The surface covered by this nanobody, on a diguanylate cyclase from Pseudomonadota, spans a helix, the strands beside it and several loops. It offers a hydrophobic patch, a cluster of acidic side chains and a scattering of arginines. Every structure and binding outcome described here came from computation, not from experiment.

The target sequence: MPVWAALNAVRDGSARITHYIATWFDISARKADEQRISHLAQHDVRTDLPNRALCVERLRLALQQADRHKRRLAVLFIDLDRFKNINDSLGHHIGDAVLRSVSSQLQRGVRSGDTVSRMGGDEFVVILNQP

The starting nanobody: QVQLVETGGGLVQAGGSLRLSCAASGNLSGVNRMGWYRQAPGKQRELVAAIFPLDVILYADSVQGRFTISRDNAKNAVYLQMNSLTPEDTAVYFCNARILRDRRTGDTDDYWGQGTQVTVSS

Modelled complex:
């Protein structure tokens, strides 16, 4: 458990030490907050998939690795038909359920080194490092 | 807001070439893709070619090897070079940009040009 601690002497008017104050902070909550903030900055709130920014970062790394190892990668761009109609007619709660269902289906179809992301709207991107 | 203006359409003989241009203006930050769609009479609008972040390019199977999409970031322009045209390429061609409007919600906006007619005669 990460902690920060300080020990300070308390002195009277003649500069004699009368007692010590020990202060410590459990920085585990700060580390958890930093990880949660980073996760929120990089993941889509509706599906918890990588967002556009993380997708682009992972695509850049995958392209660099593919070039270095003289390998190919595949990138799938997937749009959902009629998703705007679903949102408009059935409401955003149902639309969000559709997005999460698609997310789950795509994640089951890939391996641990692959990326499934939501770029926004009804657009998903899948990066397959070893197609 | 983003405005897209296509130029370069026209009438051409089969086997010929055309180059379409799309000039973009406005705020282009957050672009998820730019590209070209086409719609022939009686058919649904279909993707022809798109440029994604990091210049990842996608072509429809029907145009692969004949069409080339490119962009000039200094001019905010996207081009479609169309070679070896056939009558089946006859359509209205639309420039498209999809932009992430809200990173938190994932909301996007689609912007479309007015379209430019390409007619390929036999």
């Amino acid at each position: 458990m990460p902690v920060w601690a300080a020990l300070n002497a308390v002195r009277d008017g003649s500069a004699r030490i009368t007692h010590y104050i020990a202060t410590w902070f459990d920085i585990s909550a700060r580390k958890a907050d930093e990880q949660r903030i980073s996760h929120l900055a990089q993941h889509d709130v509706r599906t918890d998939l990588p967002n556009r920014a993380l997708c682009v970062e992972r695509l850049r790394l995958a392209l660099q690795q593919a070039d270095r190892h003289k390998r190919r990668l595949a990138v799938l761009f997937i749009d959902l038909d009629r998703f705007k109609n679903i949102n408009d007619s059935l409401g955003h709660h149902i639309g969000d359920a559709v997005l999460r269902s698609v997310s789950s289906q795509l994640q089951r179809g890939v391996r641990s080194g692959d990326t499934v992301s939501r770029m926004g709207g009804d657009e998903f991107v899948v990066i397959l490092n070893q197609p | 807001q983003v405005q897209l203006v296509e130029t370069g359409g026209g009438l051409v003989q089969a086997g010929g070439s055309l180059r379409l241009s799309c000039a973009a203006s406005g705020n282009l930050s957050g672009v998820n893709r730019m590209g070209w769609y086409r719609q022939a009479p009686g058919k649904q609008r279909e993707l022809v070619a798109a440029i994604f972040p990091l210049d990842v390019i996608l072509y429809a199977d029907s145009v692969q090897g004949r069409f080339t999409i490119s962009r000039d970031n200094a001019k905010n322009a996207v081009y479609l070079q169309m070679n070896s045209l056939t009558p089946e390429d006859t359509a209205v061609y639309f420039c498209n940009a999809r932009i992430l409007r809200d990173r938190r919600t994932g909301d996007t906006d689609d912007y479309w040009g007015q379209g430019t007619q390409v007619t390929v005669s036999s």

Residues are numbered sequentially along each chain, without an antibody numbering scheme. At the start, the binder's CDR2 loop lay on the hydrophobic patch formed by target Val56, Leu59, Leu63 and Phe77. Binder Arg33 in CDR1 and Arg98 in CDR3 shared the acidic cluster of target Asp79, Asp122 and Glu123. Each mutant was built on the best design so far, the baseline, and compared with it.

The first mutant changed the binder's phenylalanine 52 to histidine and leucine 54 to glutamate. Think of the pair as a predicted upgrade to binding. His52 rested against target Phe77, as the phenylalanine had. Leu54 had touched target Val56, Leu59, Arg60 and Leu63, while Glu54 kept Leu59 and Arg60. An acidic side chain plausibly suited that neighboring arginine, though neither mutation was tested alone. Both entered the baseline.

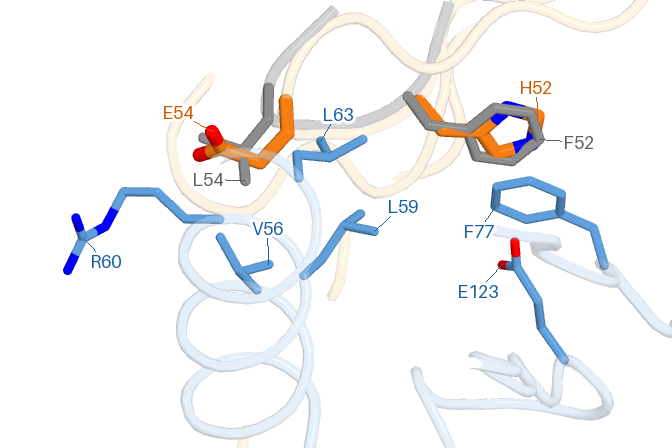
Leucine 54 to glutamate and phenylalanine 52 to histidine, with old side chains in gray, new ones in orange and target residues, including Leu59, Arg60 and Phe77, in blue. Only one of the repeated predictions is pictured each time, with dashes for its possible hydrogen bonds; the text follows the consensus of the predictions, so the two can differ.

When the binder was edited from histidine 52 to valine, it was predicted to bind far less strongly. The histidine ring had leaned on target Phe77, and with valine the nanobody could not be placed reliably. A short, branched side chain probably could not replace a flat ring there.

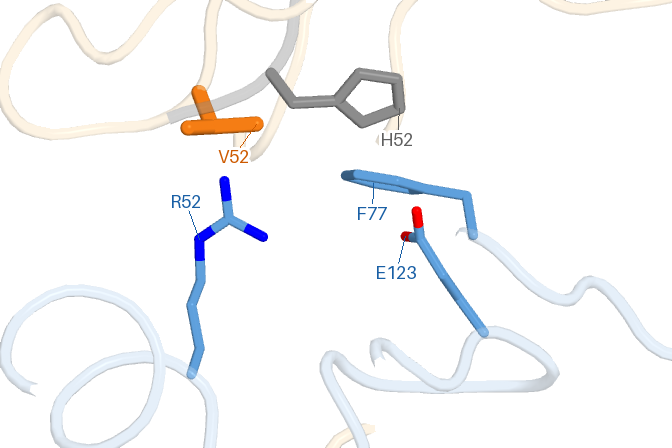
Histidine 52 to valine, with target Arg52, Phe77 and Glu123.

Where proline 53 went to asparagine, threonine 105 to aspartate and threonine 108 to proline, predicted affinity fell steeply. Binder Pro53 had touched target Val56, Thr105 had hydrogen bonded through its backbone to target Arg46, and Thr108 had lain against target Gly120. No trustworthy complex emerged. A polar group on the hydrophobic patch or a proline constraining CDR3 could have been responsible.

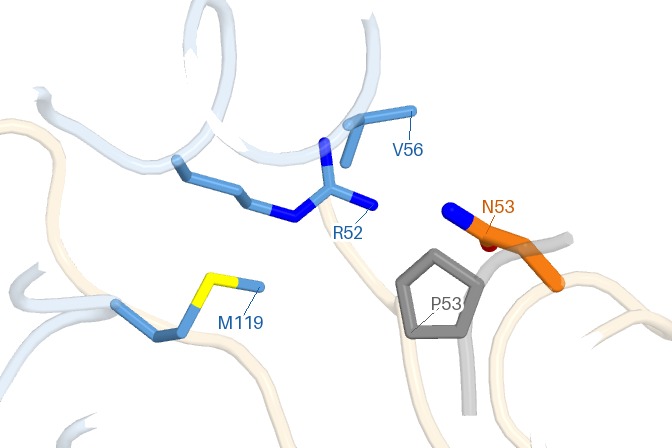
Proline 53 to asparagine, laid onto the earlier design's pose beside target Arg52, Val56 and Met119.

Think of proline 53 to isoleucine, made alone, as an upgrade to modelled binding. Proline had reached only target Val56, whereas isoleucine also met target Leu59 and Met119. The binder's own Val56 lost its contact with target Leu59, but the larger hydrophobic side chain apparently filled the patch well enough to outweigh that. Ile53 was carried forward.

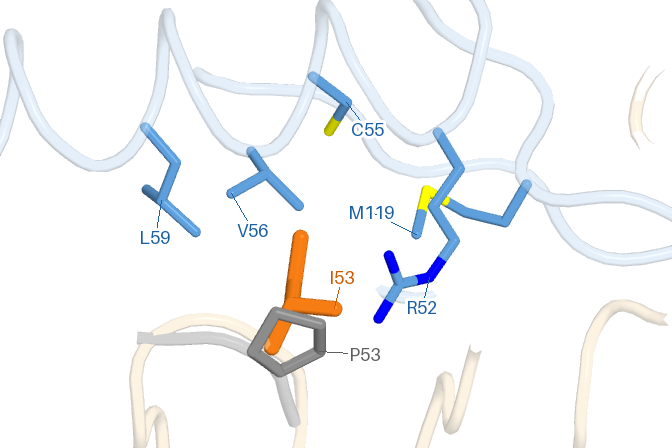
Proline 53 to isoleucine, among target Val56, Leu59 and Met119.

With histidine 52 changed to proline, isoleucine 53 to proline and glutamate 54 to leucine, the binder was expected to hold the target far more weakly. In the baseline, His52 had met target Phe77, Ile53 had sat in the hydrophobic patch, and Glu54 had formed a salt bridge with target Arg60. The mutant's placement was uncertain. It undid earlier mutations, and its consecutive prolines may also have distorted CDR2.

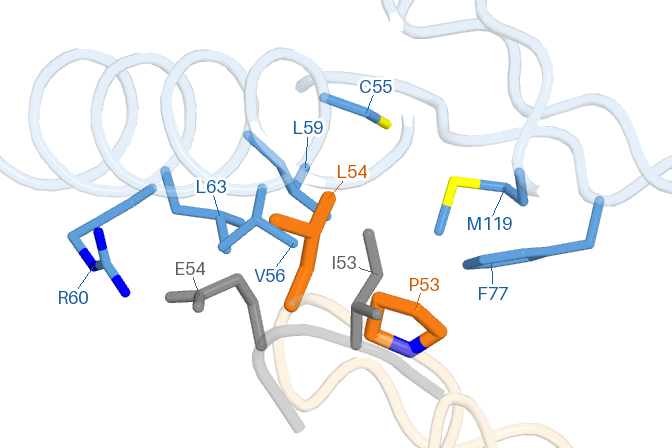
Glutamate 54 to leucine and isoleucine 53 to proline, overlaid on the earlier pose near target Val56, Leu59, Arg60 and Met119.

Where asparagine 32 went to tyrosine and threonine 108 to arginine, computed affinity slipped. Binder Asn32 had hydrogen bonded to target Arg52, Glu123 and the backbone of Met119. Tyrosine lay against Arg52 and Met119 but kept only the bond to Glu123. Binder Arg108 stayed on target Gly120 and added salt bridges to Asp122 and Glu123, and binder His52 gained a hydrogen bond to Glu123. Meanwhile, binder Val31 lost its bond to target Arg52, and binder Arg98 its bridge to Asp122. The new contacts apparently did not repay the lost ones.

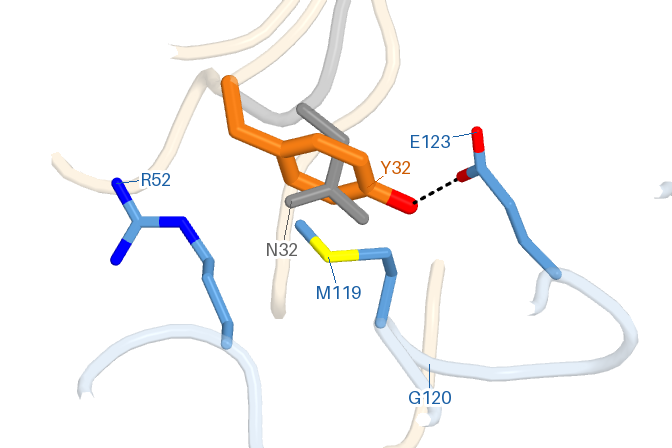
Asparagine 32 to tyrosine, with target Arg52, Met119, Gly120 and Glu123.

The next mutant combined valine 31 to leucine, leucine 58 to serine and glycine 106 to alanine. Think of it as a step up in predicted binding. Binder positions 31 and 106 kept their backbone hydrogen bonds to target Arg52 and Gly121 respectively, while Ser58 gave up the leucine's contact with target Phe77. Those contacts did not explain the gain. Alanine, being less flexible than glycine, may have steadied CDR3, but its effect was not isolated. All three mutations joined the baseline.

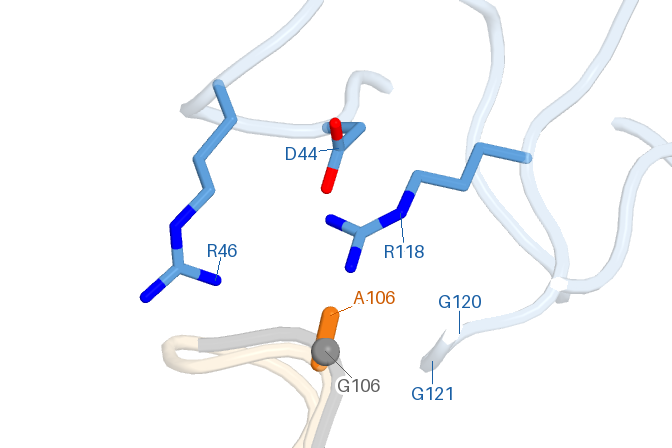
Glycine 106 to alanine, near target Asp44, Arg46, Arg118 and Gly121.

When the mutations were arginine 98 to glutamine and leucine 100 to phenylalanine, the nanobody was predicted to bind much less strongly. Arg98 had formed salt bridges with target Asp79, Asp122 and Glu123, and Leu100 had rested on target Arg52. The mutant found no convincing position. Losing a positive charge at the acidic cluster was the likelier cause, although the bulkier ring may have contributed.

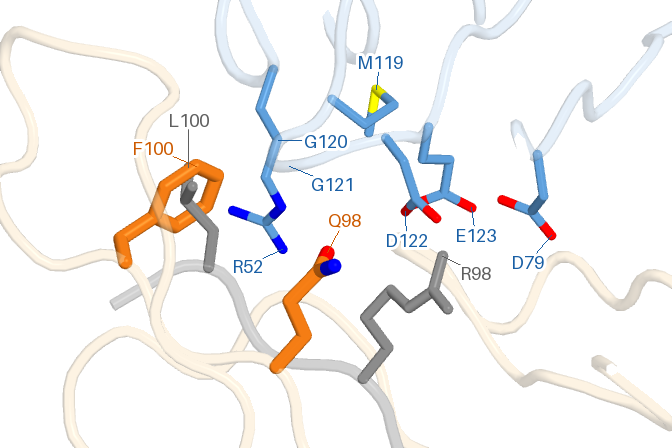
Arginine 98 to glutamine and leucine 100 to phenylalanine, with target Arg52, Asp79, Asp122 and Glu123.

Where the binder's glycine 30 went to alanine, valine 56 to asparagine and arginine 103 to glutamine, modelled affinity declined. Position 30 still only grazed target Arg52. Gln103 exchanged a faint contact with target Ala41 for packing against target Asn51 and a hydrogen bond to the backbone of target Ala53. Binder Val56 had touched target Leu59 and Phe77 in this baseline, but asparagine kept only Phe77. An amide on that greasy surface may have cost more than Gln103 added.

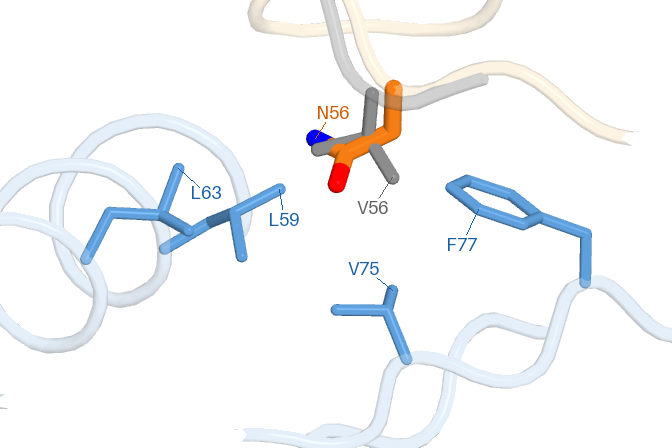
Binder valine 56 to asparagine, with target Leu59, Leu63, Val75 and Phe77.

Think of leucine 31 to glutamate plus isoleucine 53 to threonine as a major downgrade to predicted binding. The backbone of Leu31 had bonded to target Arg52, and Ile53 had nestled among target Val56, Leu59 and Met119. The new complex was too uncertain to read. Smaller, more polar threonine probably served the patch poorly, though the glutamate could not be cleared of blame.

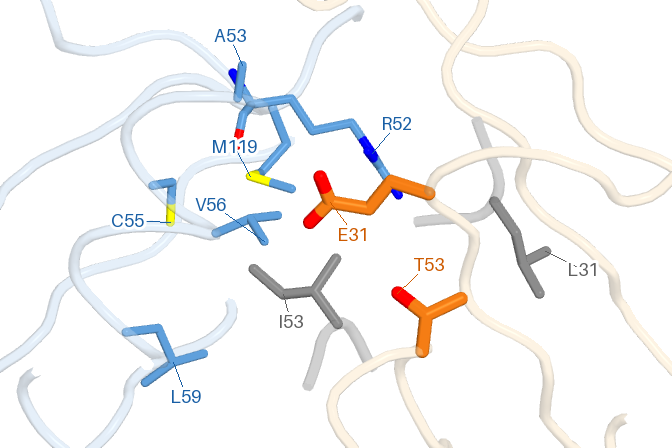
Isoleucine 53 to threonine and leucine 31 to glutamate, placed on the earlier pose with target Arg52, Val56, Leu59 and Met119.

Edited from leucine 31 to isoleucine, the binder was expected to bind about as strongly as before. The hydrogen bond to target Arg52 survived, which made sense for a contact formed by the binder's backbone. The baseline kept leucine.

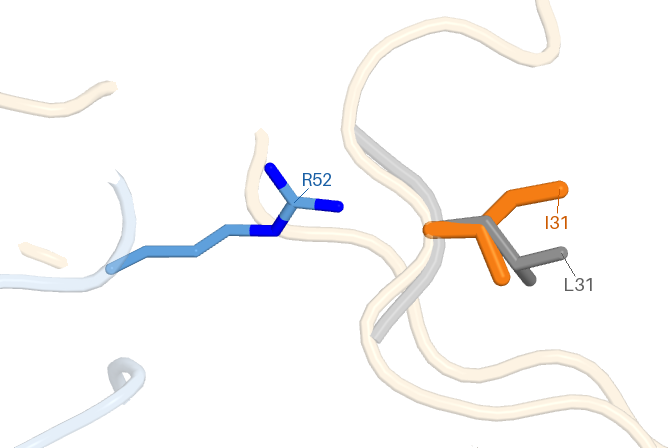
Leucine 31 to isoleucine, beside target Arg52.

Where isoleucine 53 went to aspartate and leucine 100 to serine, predicted affinity dropped sharply. The old side chains had supplied nonpolar contact, Ile53 with the target's hydrophobic patch and Leu100 with target Arg52, and no dependable binding arrangement appeared without them. Burying a charge is costly, so aspartate was a natural suspect, but serine also offered much less surface than leucine.

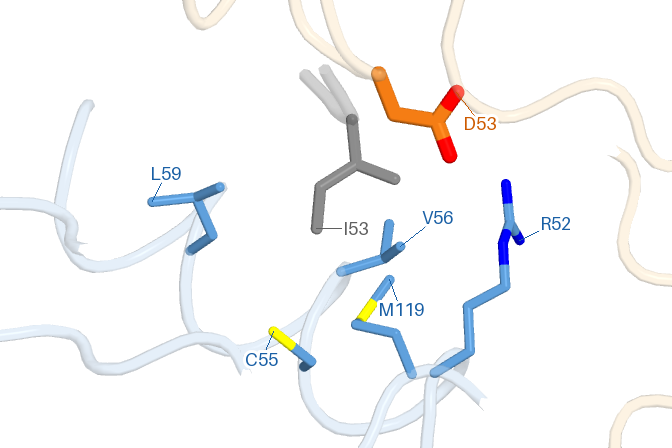
Isoleucine 53 to aspartate, superimposed on the earlier pose with target Val56, Leu59 and Met119.

Think of glycine 30 to glutamine as roughly neutral for computed binding. Both residues merely brushed target Arg52, suggesting that this spot at the rim had room for a longer side chain but little use for it. Glycine stayed.

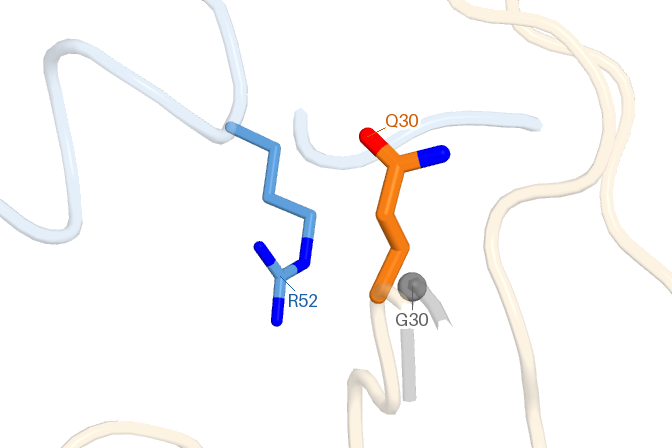
Glycine 30 to glutamine, next to target Arg52.

When alanine 106 was changed to arginine, the binder was predicted to bind less strongly. Its backbone still hydrogen bonded to the backbone of target Gly121, so no lost contact accounted for the result. A long, positive side chain may have been unwelcome near target Arg46 and Arg118.

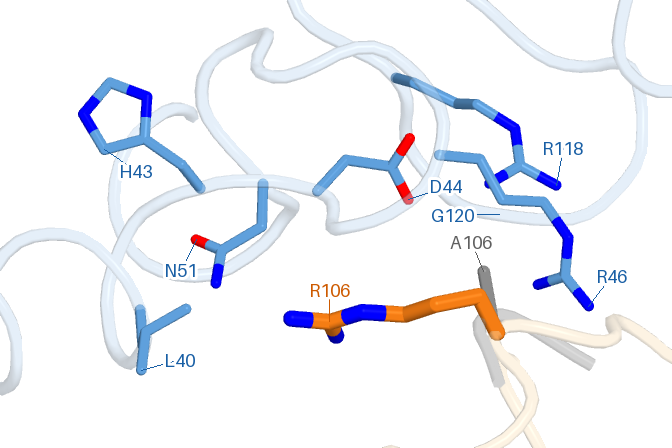
Alanine 106 to arginine, with target Asp44, Arg46, Asn51 and Arg118.

Where glutamate 54 went to lysine, arginine 98 to threonine and arginine 103 to asparagine, modelled affinity plunged. Glu54 had lain along target Val56, Leu59 and Arg60, Arg98 had engaged the acidic cluster, and Arg103 had hardly reached target Ala41. The mutant had no well-defined place on the target. It probably suffered from removing a positive charge near the acids, adding one near Arg60, or both.

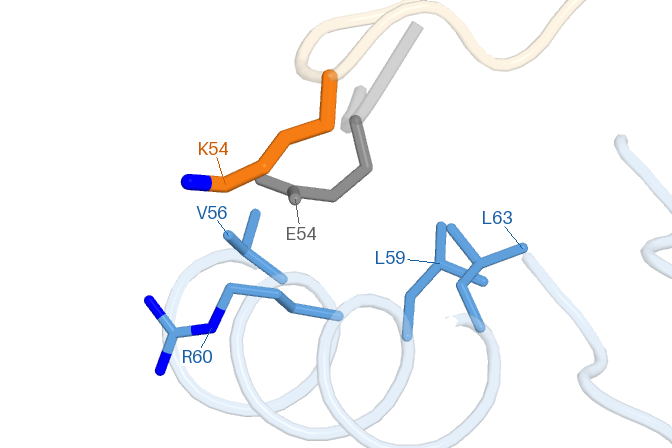
Glutamate 54 to lysine, laid over the earlier pose with target Val56, Leu59, Arg60 and Leu63.

Think of serine 58 to tyrosine with alanine 106 to phenylalanine as a large predicted downgrade. Neither residue at binder position 58 made lasting contact with the target. Phe106 kept the backbone bond to target Gly121 and pressed against target Asp44 and Arg118, but binder Arg33 and Arg98 both lost their salt bridges to target Glu123. The added bulk may have shifted the nanobody, buying local packing at the expense of charge pairing elsewhere.

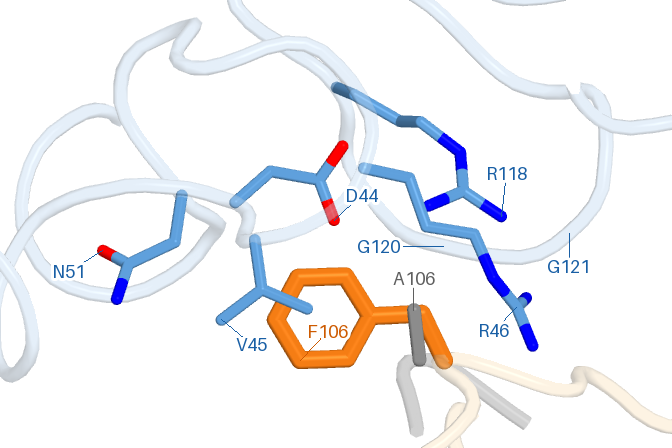
Alanine 106 to phenylalanine, with target Asp44, Arg46, Arg118 and Gly121.

With arginine 33 changed to glutamate, the binder was expected to bind far less strongly. Arg33 had formed salt bridges with target Asp79 and Glu123, and after the charge reversal no credible complex was found. Because this mutation came alone, it pointed directly at position 33, most likely through lost attraction and new repulsion between acids.

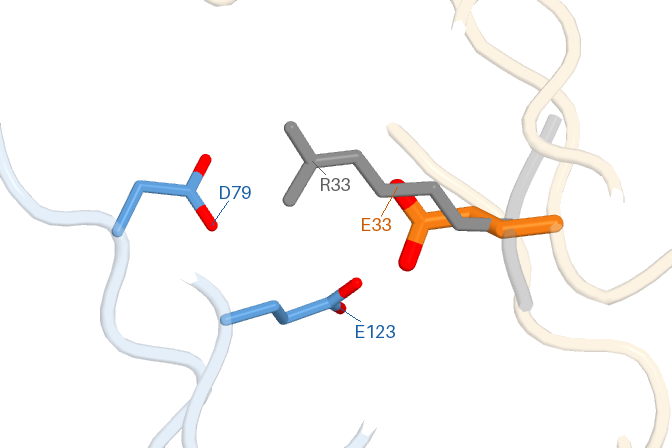
Arginine 33 to glutamate, set on the earlier pose beside target Asp79 and Glu123.

Where histidine 52 went to tyrosine and alanine 106 to glycine, predicted affinity slipped. Tyr52 still met target Phe77, and Gly106 retained the backbone bond to target Gly121, so the contacts left the decline unexplained. A looser CDR3 or a poorer fit for the larger ring could each have played a part. The baseline stood.

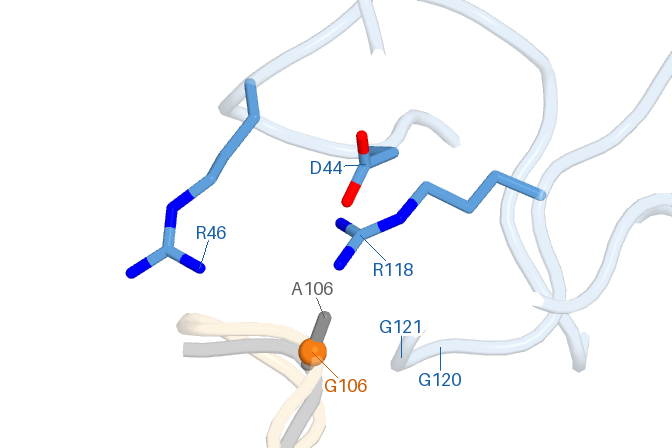
Alanine 106 to glycine, with target Asp44, Arg46, Arg118 and Gly121.

The best design overall was the seventh mutant: QVQLVETGGGLVQAGGSLRLSCAASGNLSGLNRMGWYRQAPGKQRELVAAIHIEDVISYADSVQGRFTISRDNAKNAVYLQMNSLTPEDTAVYFCNARILRDRRTADTDDYWGQGTQVTVSS

It carried valine 31 to leucine, phenylalanine 52 to histidine, proline 53 to isoleucine, leucine 54 to glutamate, leucine 58 to serine and glycine 106 to alanine. Its interface was modelled with confidence, and it was predicted to bind far better than the starting nanobody.

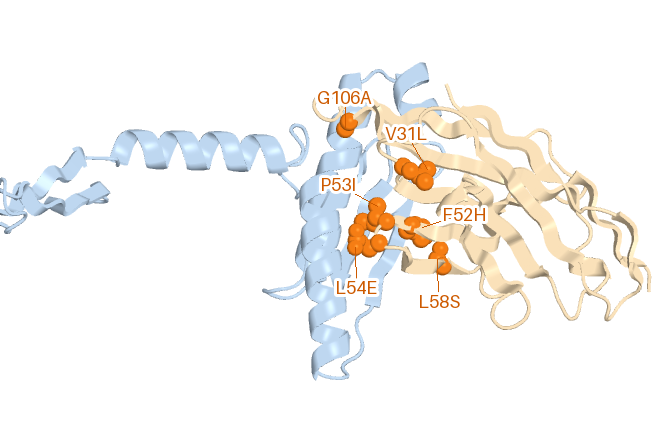
The whole final complex, with the target in pale blue, the binder in pale orange and side chains that differ from the start as orange spheres.

For this target, the predictions favored a binder that met the acidic cluster with positive charge and the hydrophobic patch with nonpolar bulk. Binder Arg33 and Arg98 did the first job, together covering target Asp79, Asp122 and Glu123, and every mutant that replaced either fared far worse. Binder Ile53, the only gain traced to a single mutation, did the second against target Val56, Leu59 and Met119. Around it, the favored binder had a ring at 52 against target Phe77, glutamate at 54 beside target Arg60, and valine at 56.

The favored interface also kept the binder's compact, hydrogen-bonding Asn32, its Leu100 against target Arg52 and its Thr108 against target Gly120, though these were only varied alongside other mutations. Binder positions 31, 105 and 106 bonded through their backbones, with a small alanine at 106 in the best design, and positions 30 and 31 tolerated some variation. The predictions argued against an acid at 33, valine at 52 and arginine at 106. With less certainty, since the mutations came in combination, they also disfavored polar residues at 53 or 56, a neutral residue at 98, and bulky additions that gained contacts while disturbing the existing salt bridges.